# A nanobody against dihydrofolate reductase

The surface covered by this nanobody was a hydrophobic patch of helix and strand side chains, bordered by acidic residues. It belonged to a dihydrofolate reductase from the Terrabacteria group, whose sequence here may represent a single domain.

Target: MTINFLGICQNDLKHVKSLTTHNTLVMGRATFDSIGKPLPNRRNVVLTRNKAFHHEGVDVIHSIDEIFELPGHVFIFGGQTLFEALIDQVDDM

Starting nanobody: QLQLVESGGGLVQAGGSMRLSCAASRNTDDFIMGWHRQAPGKQRELVAKILMERTRYADSVKGRFTISRDNTKNTVYLQMNSLKVEDTAVYYCAARDLVTRQRYWGQGTQVTVSS

A model of the two together, with the target as the first chain:
């Protein structure tokens, strides 16, 4: 498994789309809402604590540990909440 | 494999400033990078950590220390201002691989704050 982080200042969807095609894109709920729909030709994964959240074309996860279970090349296009969860939880283990 | 090399430690007067550097042997975008310290007779403690542009600090150093990184040089810095005698310790660069969870340590650099 390979993980890449996309910076917060890279809000150009064209750039994100070209980097993540045919791979897995992980984002927090606020970032997904800002985009409005899943990007085609890749796996779209949304991390949220809302267990009722559902969107066509989106796989939903509820903990950051599930990110490390995702197969293939994973890109983290995260907002503040996602990166803060990563920095707070993983290093303490 | 990841190798970490610290530099910049030494002797400084209380109230002074010092900047530590940690050069990594490769890109660390998928690592949580950080600084820990160990004073004589004490356990090693986290000082600061960084992932992308997100940072965390121990309460004892908030407002005085700043962690940063330069991705073009694979280098992480610790800017230490308003130094106190209790900041005296060996400072270690640390990296945590987000994928494998393996942790890596540098050899440490001594920081001594004199009154």
């Amino acid at each position: 498994m390979t993980i890449n982080f996309l910076g917060i200042c890279q809000n150009d969807l064209k750039h994100v789309k070209s980097l993540t095609t045919h791979n897995t894109l992980v984002m927090g709920r606020a970032t997904f809402d800002s985009i409005g729909k899943p990007l085609p030709n890749r796996r779209n994964v949304v991390l949220t604590r809302n267990k009722a959240f559902h969107h066509e074309g989106v796989d939903v996860i509820h903990s950051i540990d599930e990110i490390f279970e995702l197969p293939g090349h994973v890109f983290i296009f995260g907002g503040q909440t996602l990166f803060e969860a990563l920095i707070d939880q993983v290093d303490d283990m | 494999q990841l190798q970490l090399v610290e530099s910049g430690g030494g002797l400084v007067q209380a109230g002074g400033s010092m900047r530590l550097s940690c050069a990594a042997s490769r890109n660390t975008d998928d690592f949580i990078m950080g600084w820990h310290r160990q004073a004589p007779g004490k356990q090693r403690e986290l000082v600061a950590k960084i992932l992308m542009e997100r940072t965390r600090y121990a309460d004892s150093v908030k407002g005085r220390f700043t962690i940063s990184r330069d991705n073009t040089k694979n280098t992480v810095y610790l800017q230490m201002n308003s130094l106190k005698v209790e900041d005296t310790a060996v400072y270690y660069c640390a990296a945590r691989d987000l994928v494998t969870r393996q942790r890596y340590w540098g050899q440490g650099t001594q920081v001594t704050v004199s009154s």

All structures and binding outcomes were predictions, with no measured affinities behind them. Numbering is sequential along each chain and follows no antibody scheme. Each variant carried mutations in the binder and was compared with its parent, the incumbent, meaning the best design so far.

## 1. Ile50Phe + Arg56His

In CDR2, Ile50 grazed target Ile87, while Arg56 lay against that residue and formed a salt bridge with target Asp88. The variant was predicted to bind worse. It had no reliable pose, but the shorter, mostly neutral histidine probably could not maintain the bridge.

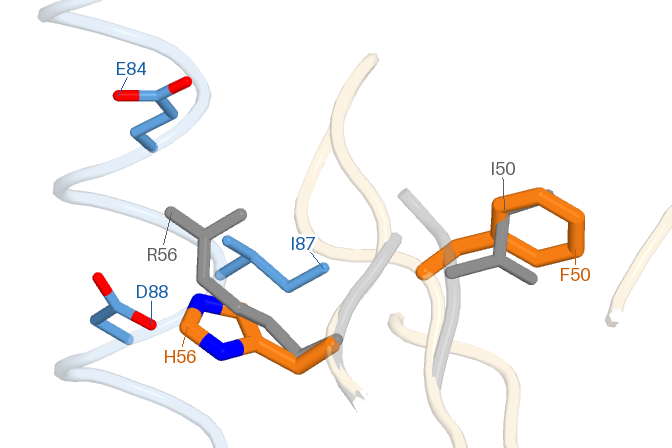
Ile50Phe + Arg56His laid onto the incumbent's pose, with old side chains gray, new ones orange, and target Glu84, Ile87 and Asp88 blue. Only one of the repeated predictions is pictured each time, with dashes for its possible hydrogen bonds; the text counts only contacts that most of the models share.

## 2. Lys49Ser + Arg56Lys

Lys49 hydrogen-bonded to the backbone of target Ile87 and paired with target Asp91 and Asp92; Arg56 paired with target Asp88. Predicted binding was weaker, and the pose uncertain. Removing a positive charge beside these acids was a plausible cause, although lysine's shorter reach at 56 may have contributed.

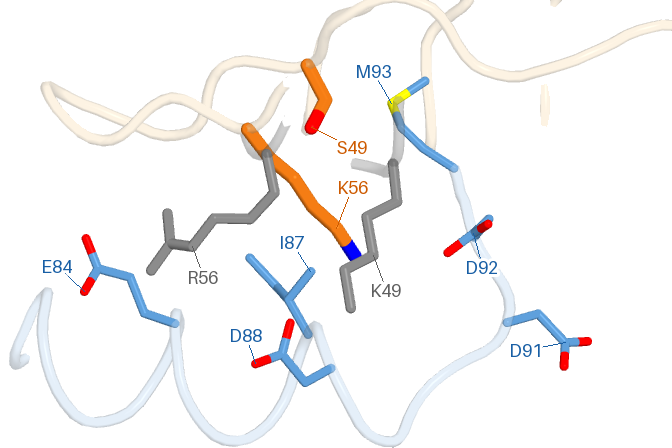
Lys49Ser + Arg56Lys near target Ile87, Asp88, Asp91 and Asp92.

## 3. Leu98Trp

Leu98 in CDR3 nestled against target Phe5, Phe68 and Val90. Tryptophan was predicted to weaken binding. No dependable pose emerged, but since both side chains are hydrophobic, the bulk of the indole ring was the likely problem.

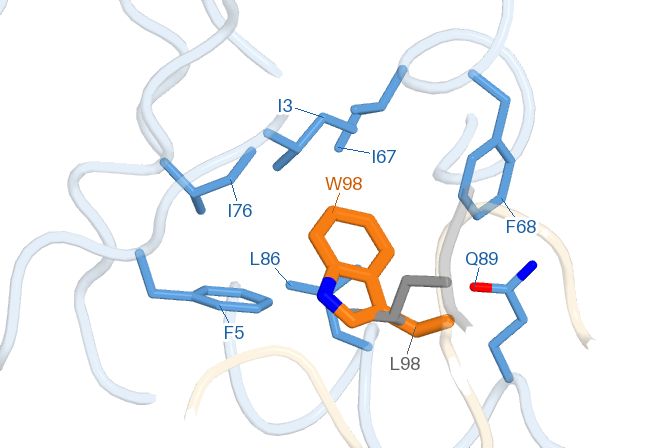
Leu98Trp among target Ile3, Phe5, Phe68 and Leu86.

## 4. Asp29Trp + Arg101Ala

Asp29 in CDR1 brushed target Phe5, and Arg101 in CDR3 bridged to target Asp65 and touched Met93. The pair was predicted to bind worse, with unresolved contacts. Either the loss of arginine's charge or tryptophan's added bulk could have been responsible.

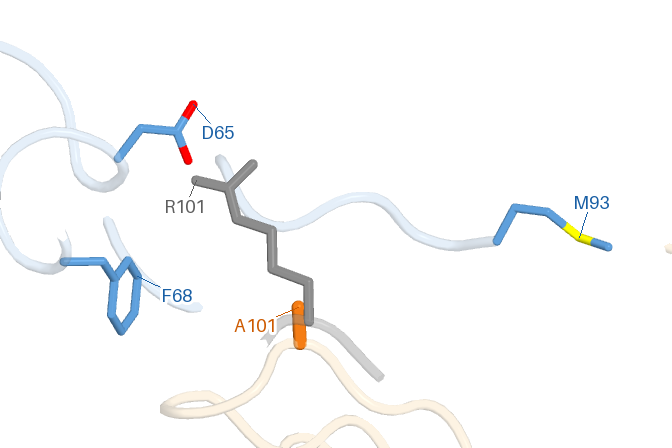
Arg101Ala beside target Asp65, Phe68 and Met93.

## 5. Ile32Arg + Lys49Asn

Ile32 in CDR1 rested on target Ile87, Val90 and Asp91, near the salt bridges of binder Lys49. Predicted binding weakened, and the nanobody could not be placed confidently. Arginine may have suited this partly nonpolar spot poorly, and asparagine could not supply lysine's charge.

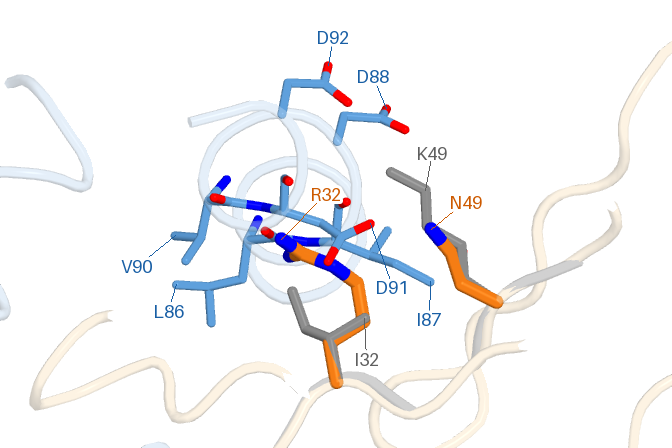
Ile32Arg + Lys49Asn laid onto the incumbent's pose, near target Ile87, Val90 and Asp91.

## 6. Asp29Asn + Leu98Asp

Asp29 scarcely reached target Phe5, whereas Leu98 sat among target Phe5, Phe68 and Val90. These mutations were predicted to weaken binding. The pose was uncertain, but burying a carboxylate among hydrophobic side chains is generally costly and may have been so here.

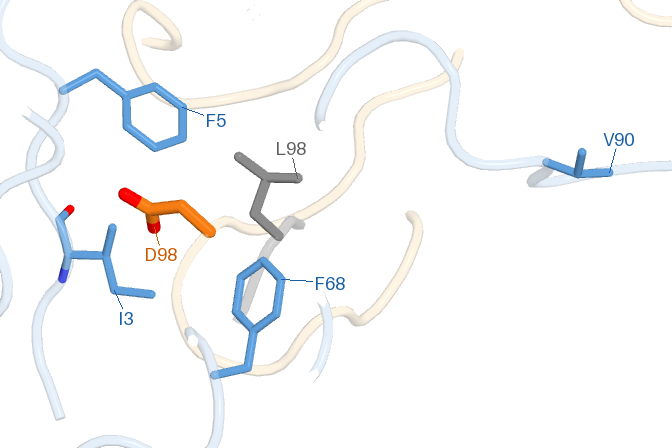
Leu98Asp with target Ile3, Phe5, Phe68 and Val90.

## 7. Asp29Arg + Ile32Glu

Asp29 lay at the edge of target Phe5, and Ile32 contacted target Ile87, Val90 and Asp91. The variant was predicted to bind worse and lacked a trustworthy pose. Glutamate may have been repelled by target Asp91, though its effect was not isolated.

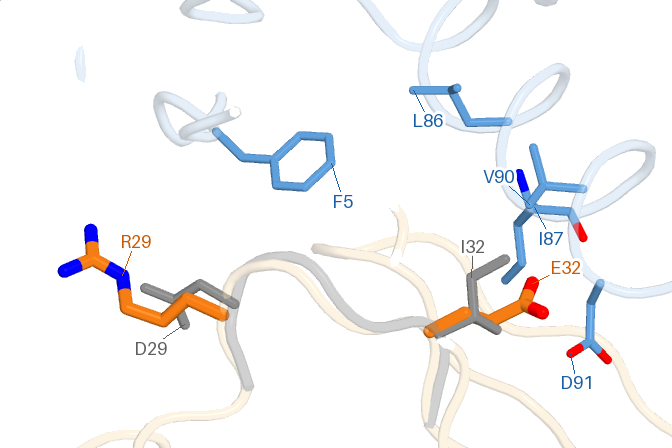
Asp29Arg + Ile32Glu laid onto the incumbent's pose, near target Phe5, Ile87 and Asp91.

## 8. Ile32Leu + Val99Tyr

Ile32 leaned on the target helix around Ile87, while Val99 in CDR3 touched target Met1 and Ile3. Predicted binding was weaker, so the starting design remained the incumbent. Without a reliable pose, tyrosine's size and leucine's different branching were both possible explanations.

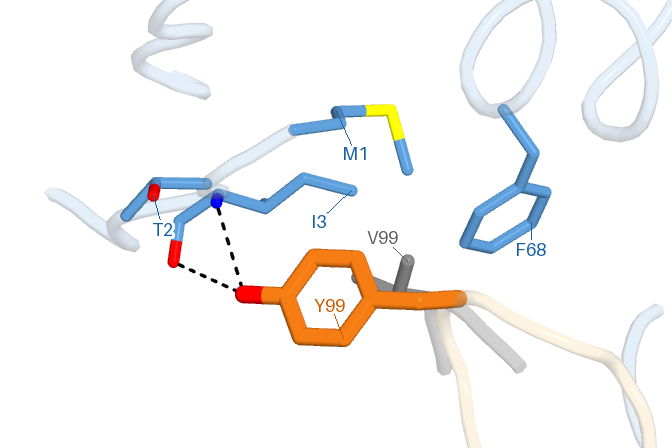
Val99Tyr beside target Met1, Ile3 and Phe68.

## 9. Glu53His + Leu98Val

Glu53 in CDR2 skimmed target Ile8, and Leu98 contacted target Phe5, Phe68 and Val90. This variant was predicted to bind better and became the incumbent. His53 settled against target Ile8, Val98 kept both phenylalanine contacts, and binder Arg101 picked up target Val90. Closer packing at 53 or reduced bulk at 98 could have helped, but neither was tested alone.

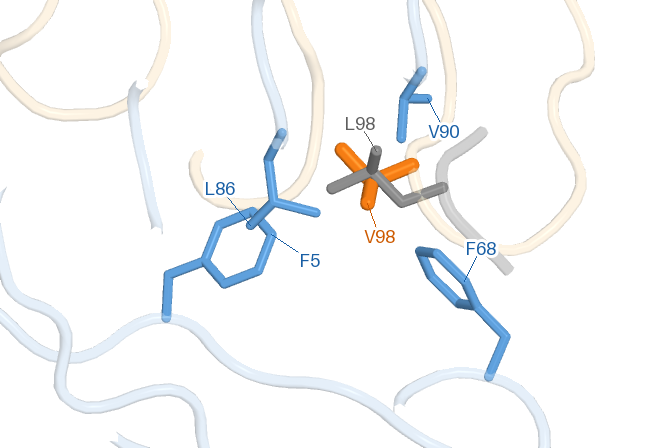
Leu98Val among target Phe5, Phe68, Leu86 and Val90.

## 10. Asp30Ile + Val99Ala

Asp30 in CDR1 lay against target Phe5, and Val99 against target Ile3. Together the mutations were predicted to strengthen binding, and both were carried forward. The new residues kept the same partners, although some packing elsewhere on target Val90 and Asp91 disappeared. Isoleucine plausibly suited the aromatic ring better than a carboxylate had, and alanine may have eased crowding.

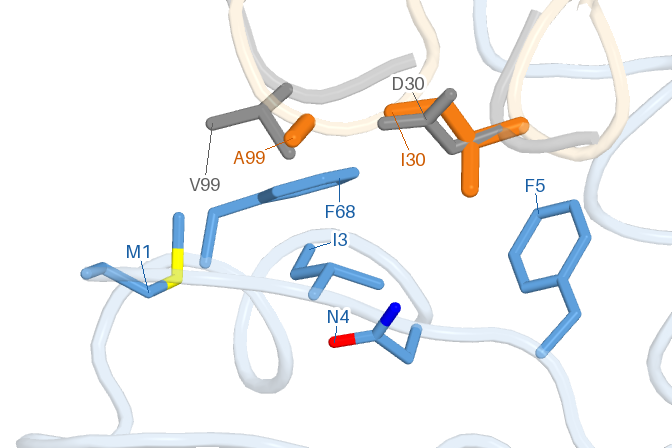
Asp30Ile + Val99Ala near target Ile3, Phe5 and Phe68.

## 11. Arg96Val

Arg96 in CDR3 touched target Val90 and formed a salt bridge with Asp91. Predicted binding was about the same, and the incumbent stayed. Val96 still touched target Asp91, while binder Lys49 gained a hydrogen bond to that residue's backbone. The bridge seemed dispensable, perhaps because other contacts compensated.

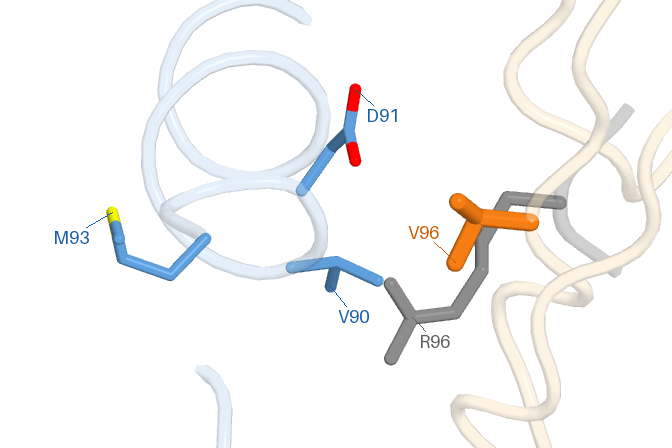
Arg96Val beside target Val90, Asp91 and Met93.

## 12. Arg96Ser + Ala99Ile

Arg96 paired with target Asp91, and Ala99 touched target Ile3. The variant was predicted to bind far worse, with no dependable pose. Because valine had been tolerated at 96, crowding at 99 was a reasonable suspect, although serine or the combination could also have been responsible.

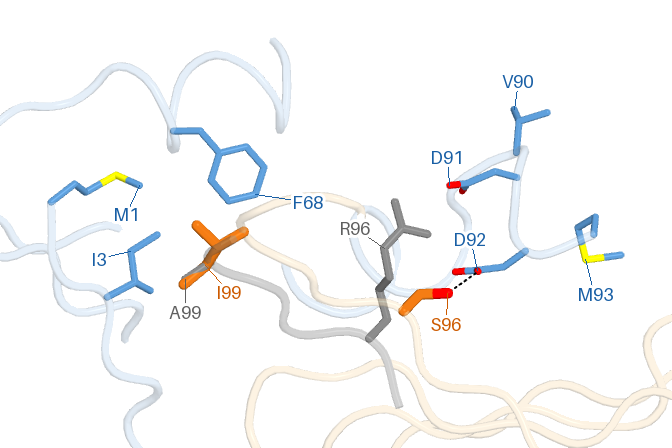
Arg96Ser + Ala99Ile near target Ile3, Phe68, Val90 and Asp91.

## 13. Ile30Trp + Arg54Lys

Ile30 contacted target Phe5; Arg54 in CDR2 hydrogen-bonded to target Gln80, bridged to Glu84 and touched Ile87. Predicted binding was weaker. Lys54 kept the bridge but lost the hydrogen bond. Trp30 reached target Phe83 as well as Phe5, while binder Leu51 and Met52 lost contact with Phe5, suggesting that the large ring had displaced useful packing.

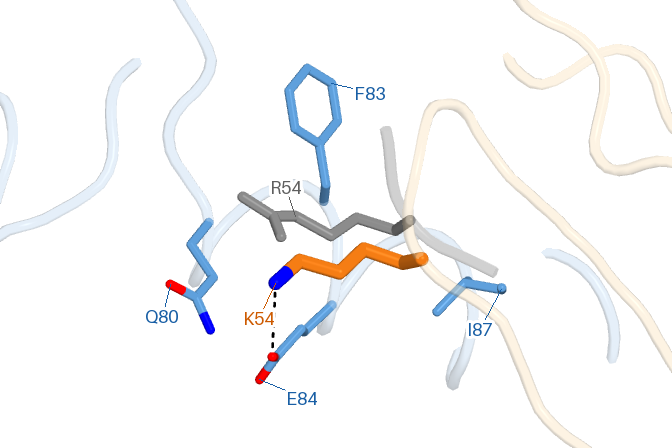
Arg54Lys with target Gln80, Phe83, Glu84 and Ile87.

## 14. Arg54Val

Arg54 made polar contacts with target Gln80 and Glu84 and rested on Ile87. Valine was predicted to strengthen binding, and this variant became the incumbent. Val54 gave up the hydrogen bond and salt bridge but lay against target Phe83, Glu84 and Ile87. Compact nonpolar packing apparently outweighed polar contacts that required immobilizing a flexible arginine.

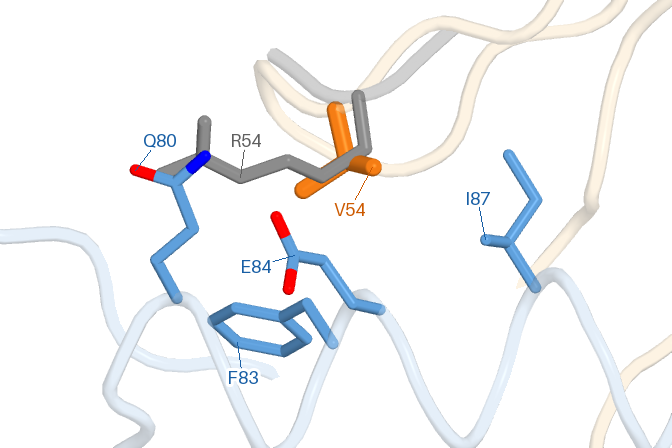
Arg54Val with target Gln80, Phe83, Glu84 and Ile87.

## 15. Arg56Ser

Arg56 lay across target Ile87 and paired with Asp88. With serine, the nanobody was predicted to bind worse. Ser56 made no lasting target contact, suggesting that arginine's packing, its charge or both had mattered.

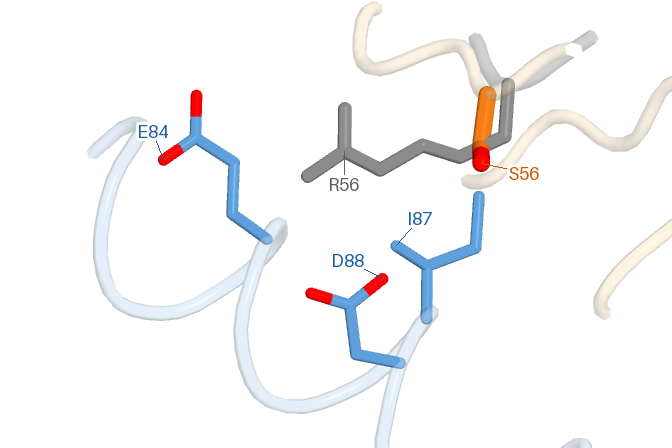
Arg56Ser beside target Glu84, Ile87 and Asp88.

## 16. Arg56Met

The incumbent's Arg56 still engaged target Ile87 and Asp88. Methionine was predicted to weaken binding. It preserved the Ile87 contact without the salt bridge, which pointed to the charge pair as an important part of arginine's contribution.

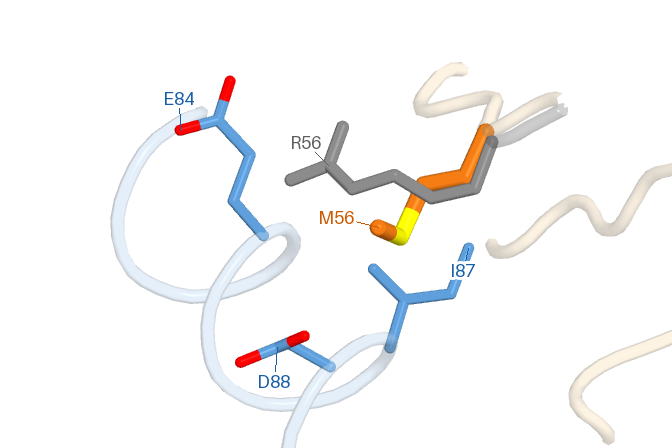
Arg56Met beside target Glu84, Ile87 and Asp88.

## 17. Ile32Tyr + Arg56Asn

Ile32 touched target Ile87, Val90 and Asp91, while Arg56 bridged to target Asp88. Predicted binding was weaker. Tyr32 gained a hydrogen bond to the backbone of target Leu86, but Asn56 hardly reached the target, and binder Lys49 lost its bridge to target Asp91. The lost charge pairs probably outweighed the new contacts.

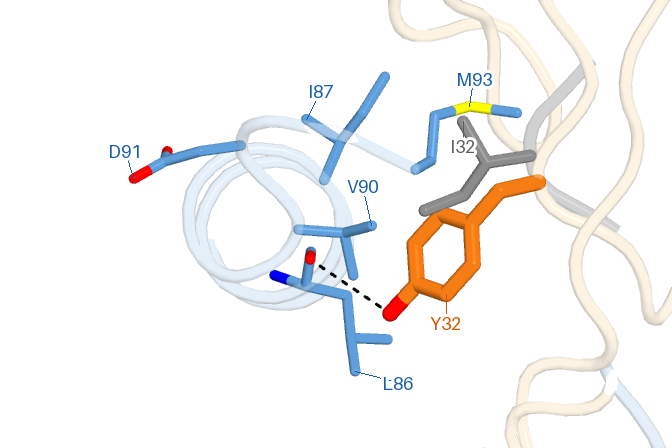
Ile32Tyr among target Leu86, Ile87, Val90, Asp91 and Met93.

## 18. Arg96Lys

Arg96 now hydrogen-bonded to the backbones of target Asp91 and Met93 and kept its salt bridge with Asp91. Lysine left predicted binding essentially unchanged and was not retained. It lost the bridge but bonded to the backbones of target Val90 and Met93, again suggesting a tolerant position.

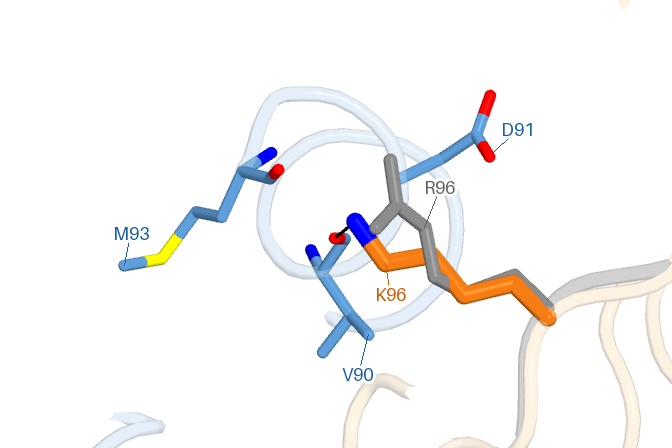
Arg96Lys beside target Val90, Asp91 and Met93.

## The final design and what the target favored

The best design was variant 14, carrying Asp30Ile + Glu53His + Arg54Val + Leu98Val + Val99Ala. It was predicted to bind far better than the starting nanobody, with moderate confidence in its modelled interface.

Final nanobody: QLQLVESGGGLVQAGGSMRLSCAASRNTDIFIMGWHRQAPGKQRELVAKILMHVTRYADSVKGRFTISRDNTKNTVYLQMNSLKVEDTAVYYCAARDVATRQRYWGQGTQVTVSS

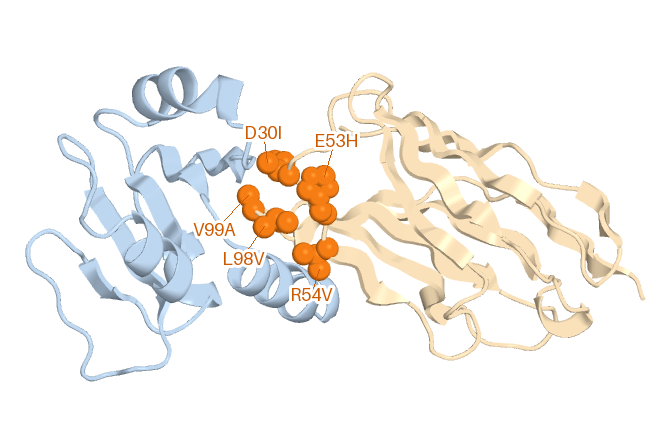
The final complex, with the target pale blue, the binder pale orange and side chains differing from the start as orange spheres.

The predictions favored modestly sized nonpolar side chains over the hydrophobic patch. Binder Ile32, Leu51, Met52 and Val54 covered target Phe5 and the helix from Phe83 to Val90, while binder Val98 and Ala99 met target Ile3, Phe5 and Phe68.

Along the acidic border, they favored positive charge, most clearly binder Arg56 opposite target Asp88. Binder Lys49 and Arg103 also paired with target Asp91, and binder Arg101 with target Asp65, though none was tested alone. Not every salt bridge was needed: position 96 tolerated valine or lysine, and 54 preferred valine.

The predictions argued against replacing binder Arg56 or placing tryptophan at 98. More tentatively, because the evidence came from paired mutations, they disfavored charge at 32 or 98, large aromatics at 30 or 32, and bigger side chains at 99.